The target is UPF0102 protein U2P91_02715 from Eubacteriales.

Target sequence: MKTHNLKKGKAGEALAVTFLENINHRICQMNYKKPSGEIDLITQDGDTLVFVEVKYRKNLDYGYPREAVNRAKQKRIAKTALWYLKEKQLDDVSVRFDVIEIYYGLDGEQVINHFENAFSF

Starting nanobody (VHH), numbered sequentially along the chain: QVQLQESGGGLVQAGGSLRLSCAASGSIFSIRIVGWYRQAPGKQRELLASILSDGDTDYADSVKDRFTISRDNAKNTVYLQINSLKPEDTAVYYCNSLGPGDESASGLYWGQGTQVTVSS

Predicted complex (target, then binder):
């Protein structure tokens, strides 16, 4: 069994990291925090810098309606991304905002869904 | 394509004020988040303030008591009011926006900059 060291406080982020690395994203930063907000993961996918929100699905007892990242959270992510771009002096970049959704299916199977370009501004 | 143009810079004496403008062309919602930056010669560009389409703002600590960011959505324009100017505020001031780009990704759009020069 593959063992992956979990980051303190966030099991889902460790799963998301493994998933994204398996599809050739390079992890640039985890848990980037500013007064404006927090970004769970920042990765590089080819020439695109990707800001990733990691979510658990709320309830396994119902069907699978997805919960969108609410607009307030999207705004905090966008403002925080501007701070990251300035901090890293990235002036001419392509950017994308992705969501990784994690849940356990009805048979106990771990499911990871990746939504590329899940929101934009 | 989104196009941004800064204006309102110039020469001003210390203690004075200027209002900088960042005007965008395109659809009425072509820009959503706008950041204002400055870059003095030989220095790194610094983020001063940002504003969302609904008016929500964020400021760097260094300027939050002297600078005010605002927007007029009808004119698709964002302003930076810069008060109590000091010679150390001399720089080229830029605006940018994270906005729609090609179908494959969002883009980062910059204006060409406006010079602010503060004399003592």
């Amino acid at each position: 069994m593959k063992t992956h060291n979990l980051k303190k406080g966030k099991a889902g982020e460790a799963l998301a990291v493994t998933f994204l690395e398996n599809i050739n994203h390079r992890i640039c930063q985890m848990n980037y925090k500013k007064p404006s907000g927090e970004i769970d993961l920042i990765t590089q996918d080819g020439d695109t810098l990707v800001f990733v929100e990691v979510k658990y699905r709320k309830n396994l007892d119902y069907g699978y309606p997805r919960e969108a990242v609410n607009r307030a959270k999207q705004k905090r992510i966008a403002k925080t991304a501007l701070w990251y771009l300035k901090e890293k002096q990235l002036d001419d970049v392509s950017v994308r905002f992705d969501v990784i959704e994690i849940y356990y299916g009805l048979d106990g199977e771990q499911v990871i869904n990746h939504f590329e370009n899940a929101f934009s501004f | 394509q989104v196009q941004l143009q800064e204006s309102g810079g110039g020469l001003v004496q210390a203690g004075g004020s200027l209002r900088l403008s960042c005007a965008a062309s395109g659809s009425i919602f072509s820009i959503r988040i706008v950041g204002w930056y400055r870059q003095a010669p030989g220095k790194q560009r610094e983020l001063l303030a940002s504003i969302l389409s609904d008016g929500d703002t964020d400021y760097a600590d260094s300027v939050k008591d002297r600078f005010t960011i605002s927007r007029d959505n009808a004119k698709n324009t964002v302003y930076l009011q810069i008060n109590s100017l000091k010679p150390e505020d001399t720089a080229v001031y830029y605006c940018n926006s994270l906005g729609p780009g090609d179908e494959s990704a969002s883009g980062l759009y910059w204006g060409q900059g406006t010079q602010v020069t503060v004399s003592s």

All structures and binding effects described here are computed, and none has been tested by experiment.

## Mutant 1: Pro100Ala

Pro100Ala, in CDR3, is a poorer predicted binder than the starting design. The binder's Pro100 has no consistent contact with the target, yet with alanine the complex can no longer be modeled reliably. Proline restricts the backbone, so it may help by holding the loop in shape. The starting sequence remains the working design.

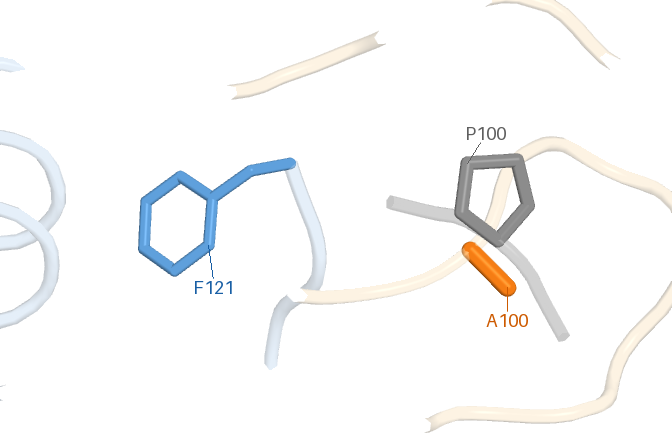
Pro100Ala near target Phe121, with the old side chain in gray, the new one in orange and the target in blue. Only one of the repeated predictions is pictured each time, with dashes for its possible hydrogen bonds; some don't hold up in repeat predictions, and the text doesn't count them.

## Mutant 2: Ser106Trp

With Ser106Trp in CDR3, predicted binding is stronger. The serine forms a backbone-to-backbone hydrogen bond with Val95, on a strand of the target. Tryptophan keeps that bond and also lies against target Val95, Phe97 and Phe121. Its large ring probably covers a hydrophobic patch that serine is too small and polar to use. This mutant becomes the working design.

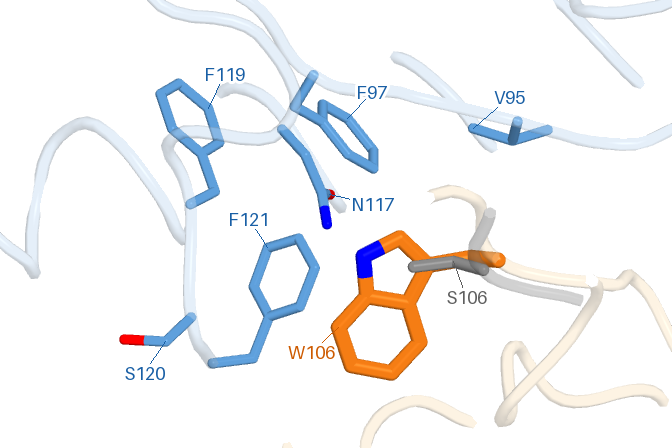
Ser106Trp with target Val95, Phe97 and Phe121 among the surrounding residues.

## Mutant 3: Ala105Tyr

Ala105Tyr, one position earlier in CDR3, ranks far lower than the working design. The alanine only grazes target Thr48, Ser94 and Val95, and the tyrosine version has no dependable binding pose. A bulky ring here may crowd the target's strand and disturb the neighboring backbone hydrogen bond. Ala105 stays.

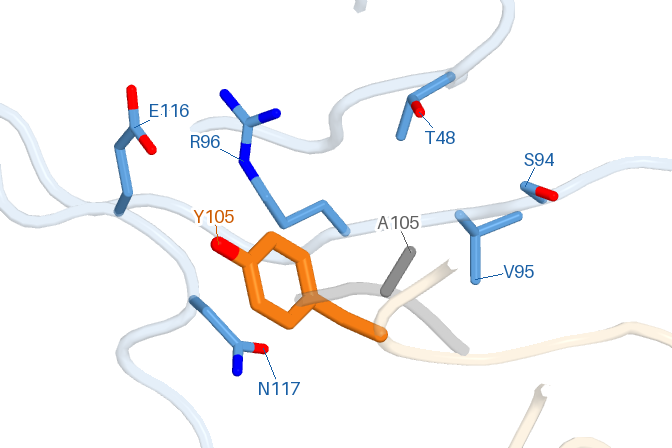
Ala105Tyr beside target Thr48, Ser94, Val95 and Arg96.

## Mutant 4: Leu98Tyr

The predicted effect of Leu98Tyr, also in CDR3, is strongly negative. The leucine rests against target Val95 and Phe97, the same patch that the binder's Trp106 uses. With tyrosine, the model finds no convincing placement for the nanobody. A longer, rigid side chain with a polar tip may not fit this nonpolar space, and the substitution is dropped.

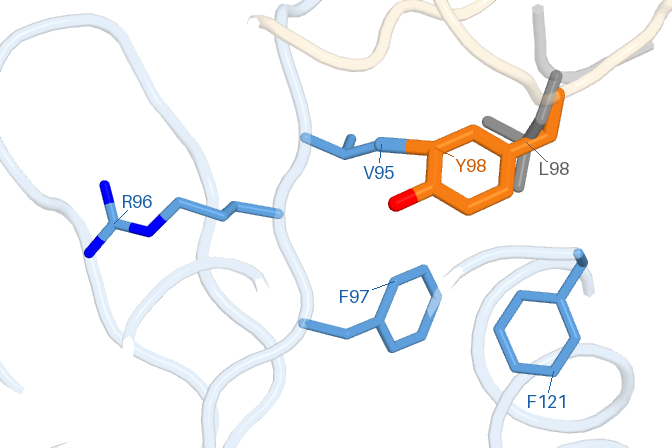
Leu98Tyr with target Val95, Arg96, Phe97 and Phe121.

## Mutant 5: Asp102Asn/Ser104Arg

The CDR3 pair Asp102Asn/Ser104Arg gives higher predicted affinity. Neither aspartate nor asparagine at 102 holds a contact with the target. At 104, serine brushes target Arg96 and Asn117, and arginine extends this light contact to Glu116. Elsewhere, the binder's Asp54 loses its close packing with target Lys75.

Together the substitutions make the loop more positive, which could suit the acidic Glu116, but no salt bridge appears there. The contacts explain little, and neither change can be credited alone. Both enter the working design.

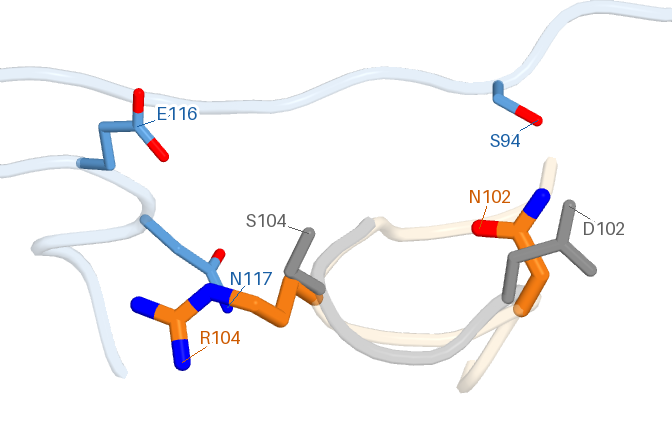
Asp102Asn/Ser104Arg near target Ser94, Glu116 and Asn117.

## Mutant 6: Ser50Asn

Ser50Asn, in CDR2, leaves predicted binding about the same. The serine sits at the fringe of Lys79 and Leu82 on a target helix, while the longer asparagine makes fuller contact with Lys79. The added contact brings no evident benefit, so the working design keeps Ser50.

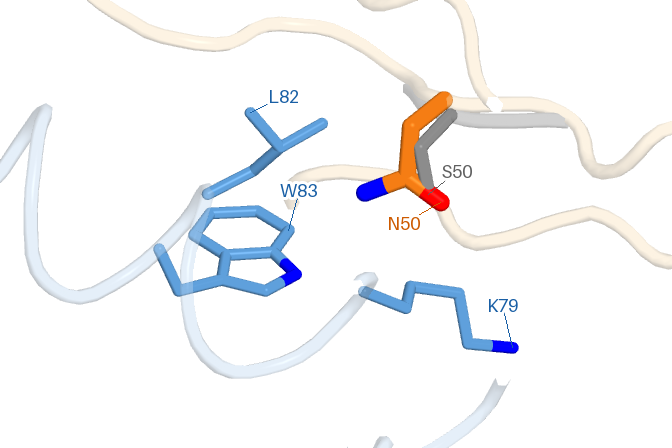
Ser50Asn facing target Lys79, Leu82 and Trp83.

## Mutant 7: Gly35Met

Predicted affinity is lower with Gly35Met in CDR1. Glycine makes only slight contact with target Leu82. Methionine presses against that leucine, but the binder's framework residue Leu47 loses its own contact with it. The new side chain seems to displace an existing hydrophobic partner, so the apparent gap may not be spare room. Gly35 is retained.

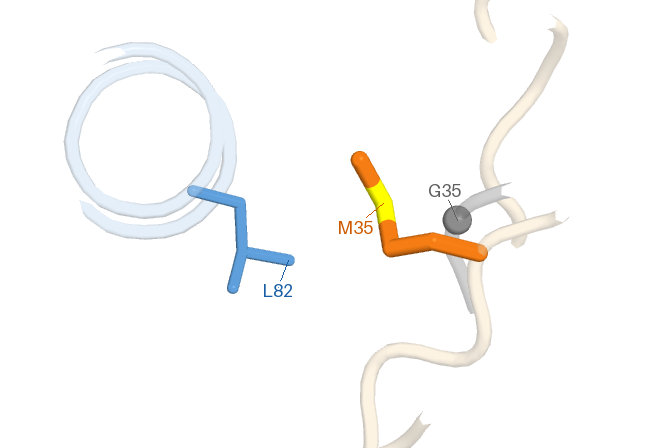
Gly35Met next to target Leu82.

## Mutant 8: Arg32Lys

Arg32Lys, in CDR1, ranks about level with the working design. The arginine only skims target Phe121, and lysine settles more closely against it. Both side chains are positive, however, and in the starting model this position lies near the like charge of target Arg71. Exchanging one cation for another probably changes too little to matter, and lysine is not adopted.

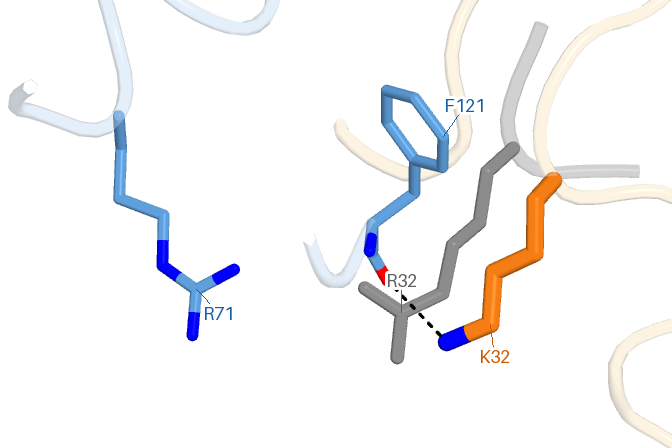
Arg32Lys with target Arg71 and Phe121.

## Mutant 9: Leu98Val/Leu108Ile

Leu98Val/Leu108Ile, both in CDR3, is a much poorer predicted binder. In the working design, Leu98 touches target Phe97, and Leu108 lies against target Leu85 and Asp91. The mutant yields no trustworthy model of the complex. Both replacements are hydrophobic, but they branch closer to the backbone than leucine does, and valine is also shorter. Shape therefore seems to matter, although the loss cannot be assigned to either position. Both leucines stay.

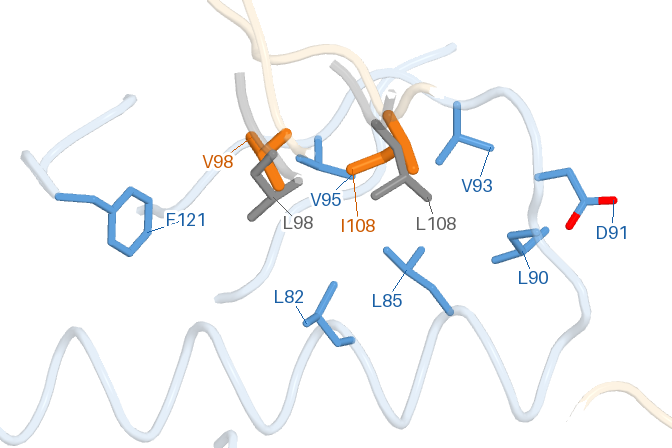
Leu98Val/Leu108Ile with nearby target residues including Leu85, Asp91 and Val95.

## Mutant 10: Leu52Glu

For Leu52Glu in CDR2, the predicted effect is negative. The leucine lies along target Lys75 and Lys79. Glutamate touches both but forms no salt bridge with either. The binder's Asp54 regains close packing with Lys75, while its Leu108 loses contact with target Asp91.

Lysine has a long hydrocarbon stem, which leucine probably suits better than an unpaired charge does. The binder's Asp54 and Asp56 also already offer acidic partners to these lysines. The working design is unchanged.

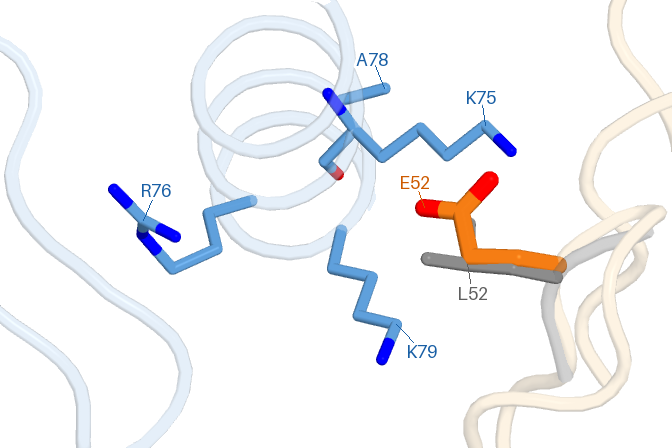
Leu52Glu beside the target helix carrying Lys75 and Lys79.

## Mutant 11: Asp54Glu/Leu108Lys

Predicted binding is far weaker with Asp54Glu/Leu108Lys, which alters CDR2 and CDR3. Beforehand, Asp54 forms a salt bridge with target Lys75, and Leu108 contacts target Leu85 and Asp91. Afterward, the nanobody's position on the target is uncertain. Glutamate keeps the charge but lengthens the reach, while lysine puts a charge beside hydrophobic Leu85, even though Asp91 is close. Either could be responsible, and neither is carried forward.

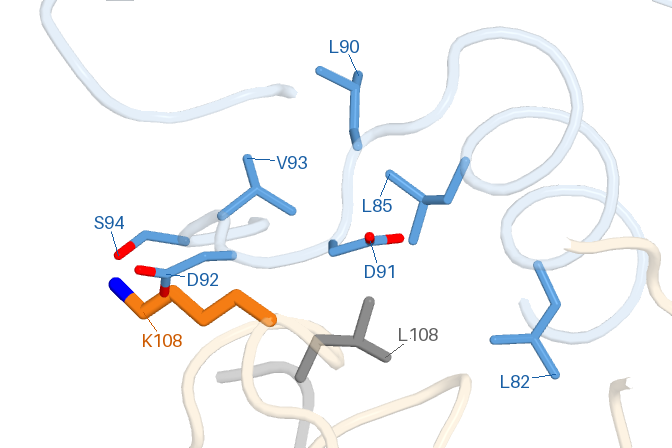
Leu108Lys laid onto the earlier design's pose, near target Leu85, Leu90 and Asp91.

## Mutant 12: Leu108Val

On its own, Leu108Val ranks lower. Like leucine, valine touches target Leu85, but it trades Asp91 for Val93 and Val95 and adds a backbone hydrogen bond with Val93.

The changes spread across the interface. The binder's Ile33 reaches target Phe121, its Tyr37 hydrogen-bonds to the backbone of target Leu82, and its Thr57 backbone bonds to target Lys79. Meanwhile, its Leu47 loses target Lys86, and its Asp58 loses a hydrogen bond to target Trp83. The shorter side chain may let the nanobody shift into a less favorable fit despite the new bonds. Leu108 is kept.

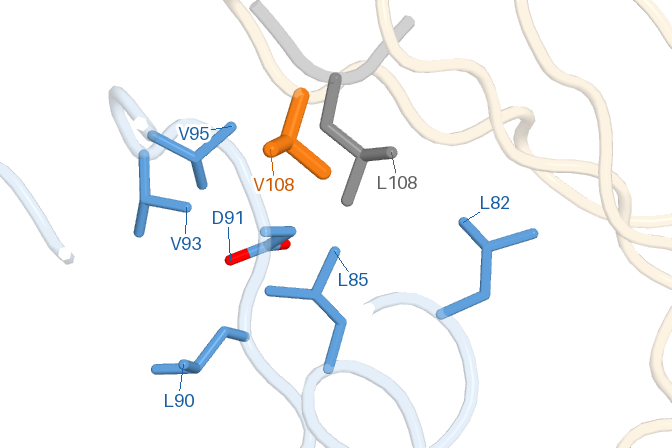
Leu108Val with target Leu85, Asp91, Val93 and Val95.

## Mutant 13: Asp58Ser/Leu108Ser

Asp58Ser/Leu108Ser has much lower predicted affinity. Asp58, in CDR2, hydrogen-bonds to target Trp83, and Leu108 sits against target Leu85 and Asp91. With two serines, no reliable pose emerges. Serine may be too short to preserve the bond at 58 and too small and polar to cover Leu85 from 108, but these effects cannot be separated. The pair is discarded.

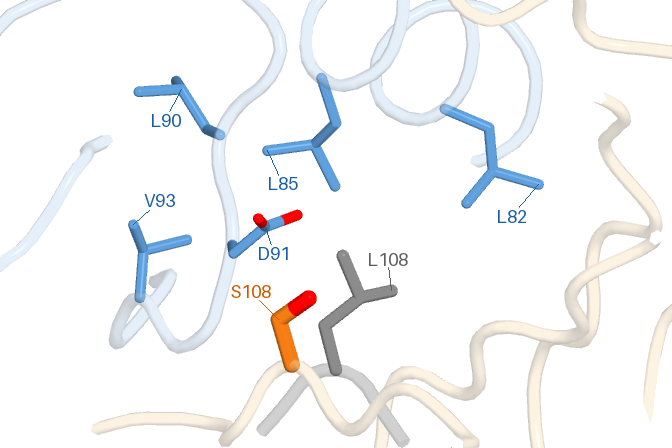
Leu108Ser near target Leu82, Leu85 and Asp91.

## Mutant 14: Arg32Leu

Arg32Leu, in CDR1, is a much better predicted binder. Where arginine has only a glancing contact with target Phe121, leucine nestles against both Phe97 and Phe121. The binder's Ala60 also gains contact with target Trp83, while its Ile33 loses Ala78 and its Trp106 loses Phe121.

Lysine at 32 also reached Phe121, without a predicted gain. The likely advantage of leucine is that it engages both aromatic rings and removes a positive charge near target Arg71. This mutant becomes the working design.

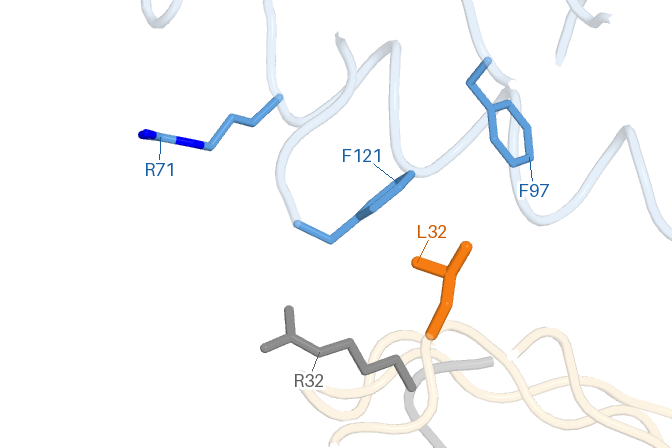
Arg32Leu with target Arg71, Phe97 and Phe121.

## Mutant 15: Ile33Leu

At the next CDR1 position, Ile33Leu makes predicted binding far weaker. Isoleucine contacts target Lys79 and Leu82, whereas leucine contacts Ala78 and Leu82. The binder's Ala60 loses target Trp83 and its Leu98 loses Val95, although its Gln44 gains Gln89 and its Trp106 regains Phe121. The different branching may alter how the nanobody sits on the helix, but these exchanges do not fully explain so large a drop. Ile33 stays.

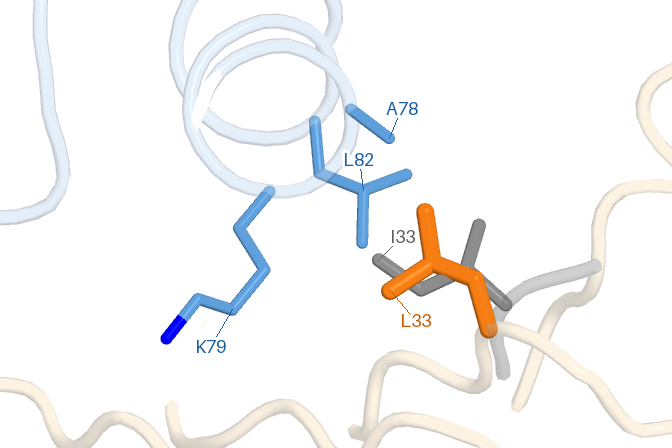
Ile33Leu against target Ala78, Lys79 and Leu82.

## Mutant 16: Pro100Arg

Pro100Arg, in CDR3, ranks below the working design. Proline has no lasting target contact, and arginine adds only a faint one with Asn117. The binder's Trp106 picks up target Phe121, but its Leu98 loses Phe97 and its Asp58 loses Lys79. Since alanine also ranks lower here, a role for proline in shaping the loop is plausible, and it is retained.

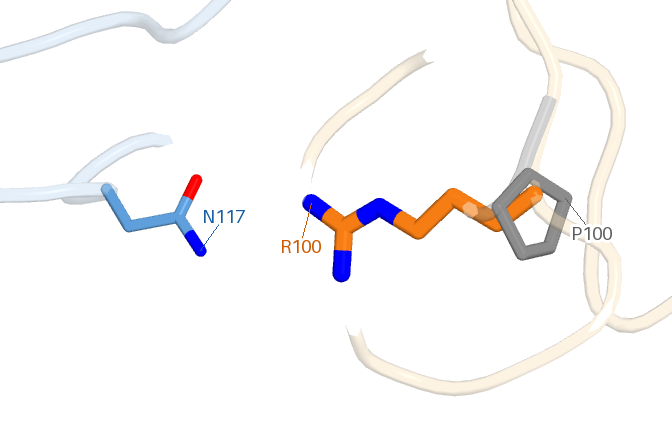
Pro100Arg near target Asn117.

## Mutant 17: Trp106Asp

Trp106Asp, in CDR3, has a large negative predicted effect. The backbone hydrogen bond with target Val95 survives, but the side-chain contacts with Val95 and Phe97 disappear. Aspartate instead touches target Ser120 and hydrogen-bonds to the backbone of Phe121. The binder's Gln44 gains a hydrogen bond to target Gln89, while its Tyr37, Ala60 and Leu98 lose target Lys86, Trp83 and Val95, respectively. As the comparison with serine also suggests, this position seems to need hydrophobic bulk, which the new polar bonds do not replace. Trp106 is kept.

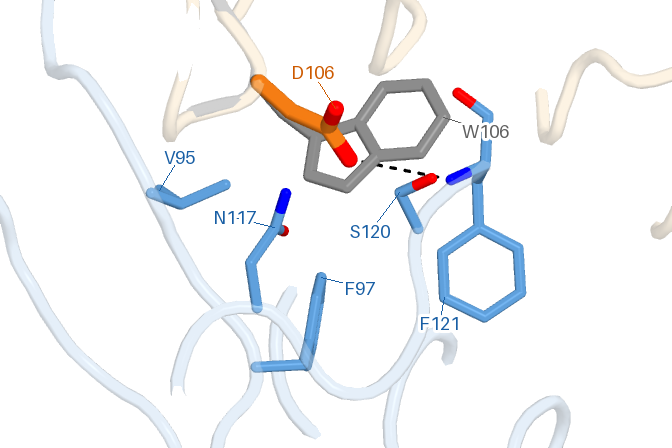
Trp106Asp with target Val95, Phe97, Ser120 and Phe121.

## Final design and target preferences

The best design overall is mutant 14, which carries Arg32Leu/Asp102Asn/Ser104Arg/Ser106Trp. Its predicted binding is far stronger than that of the starting nanobody, and its interface is modeled with confidence.

Final sequence: QVQLQESGGGLVQAGGSLRLSCAASGSIFSILIVGWYRQAPGKQRELLASILSDGDTDYADSVKDRFTISRDNAKNTVYLQINSLKPEDTAVYYCNSLGPGNERAWGLYWGQGTQVTVSS

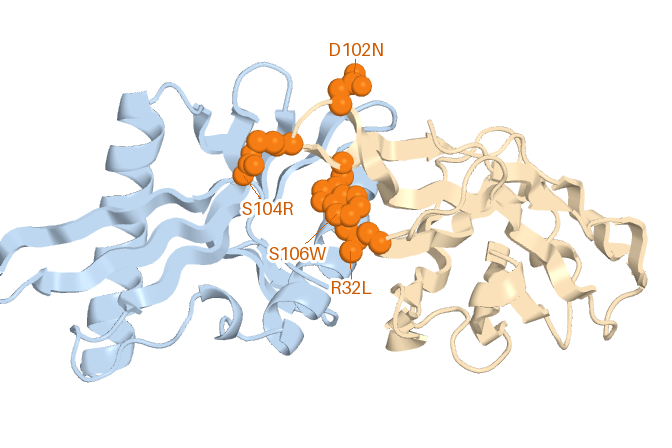
The final complex, with the target in pale blue, the binder in pale orange and the side chains that differ from the start as orange spheres.

The predictions favor hydrophobic cover for target Val95, Phe97 and Phe121, supplied by the binder's Leu32, Leu98 and Trp106, with the backbone of 106 bonded to Val95. Beside this patch, the binder's Leu108 meets target Asp91 and Val93. Asp91 is also held by a salt bridge from framework Arg45 and a hydrogen bond from Trp110 to its backbone.

Along the target helix, the favored arrangement is mixed. The binder's Ile33 and Leu47 cover Leu82, its Leu52 lies along Lys75 and Lys79, and its Asp54 and Asp56 pair with those lysines' charges. The binder's Asp58 hydrogen-bonds to target Trp83, and its Tyr37, Leu47 and Ala60 cover Trp83 and Lys86 between them. In CDR3, proline is preferred at 100, and Asn102 with Arg104 is favored as a pair.

The predictions argue against bulk at binder positions 35 and 105, tyrosine at 98, a positive charge at 32, and acidic residues at 52 or 106. They also call for caution with seemingly conservative swaps at 33 and 108, where the exact shape of the side chain appears to matter more than gaining new contacts.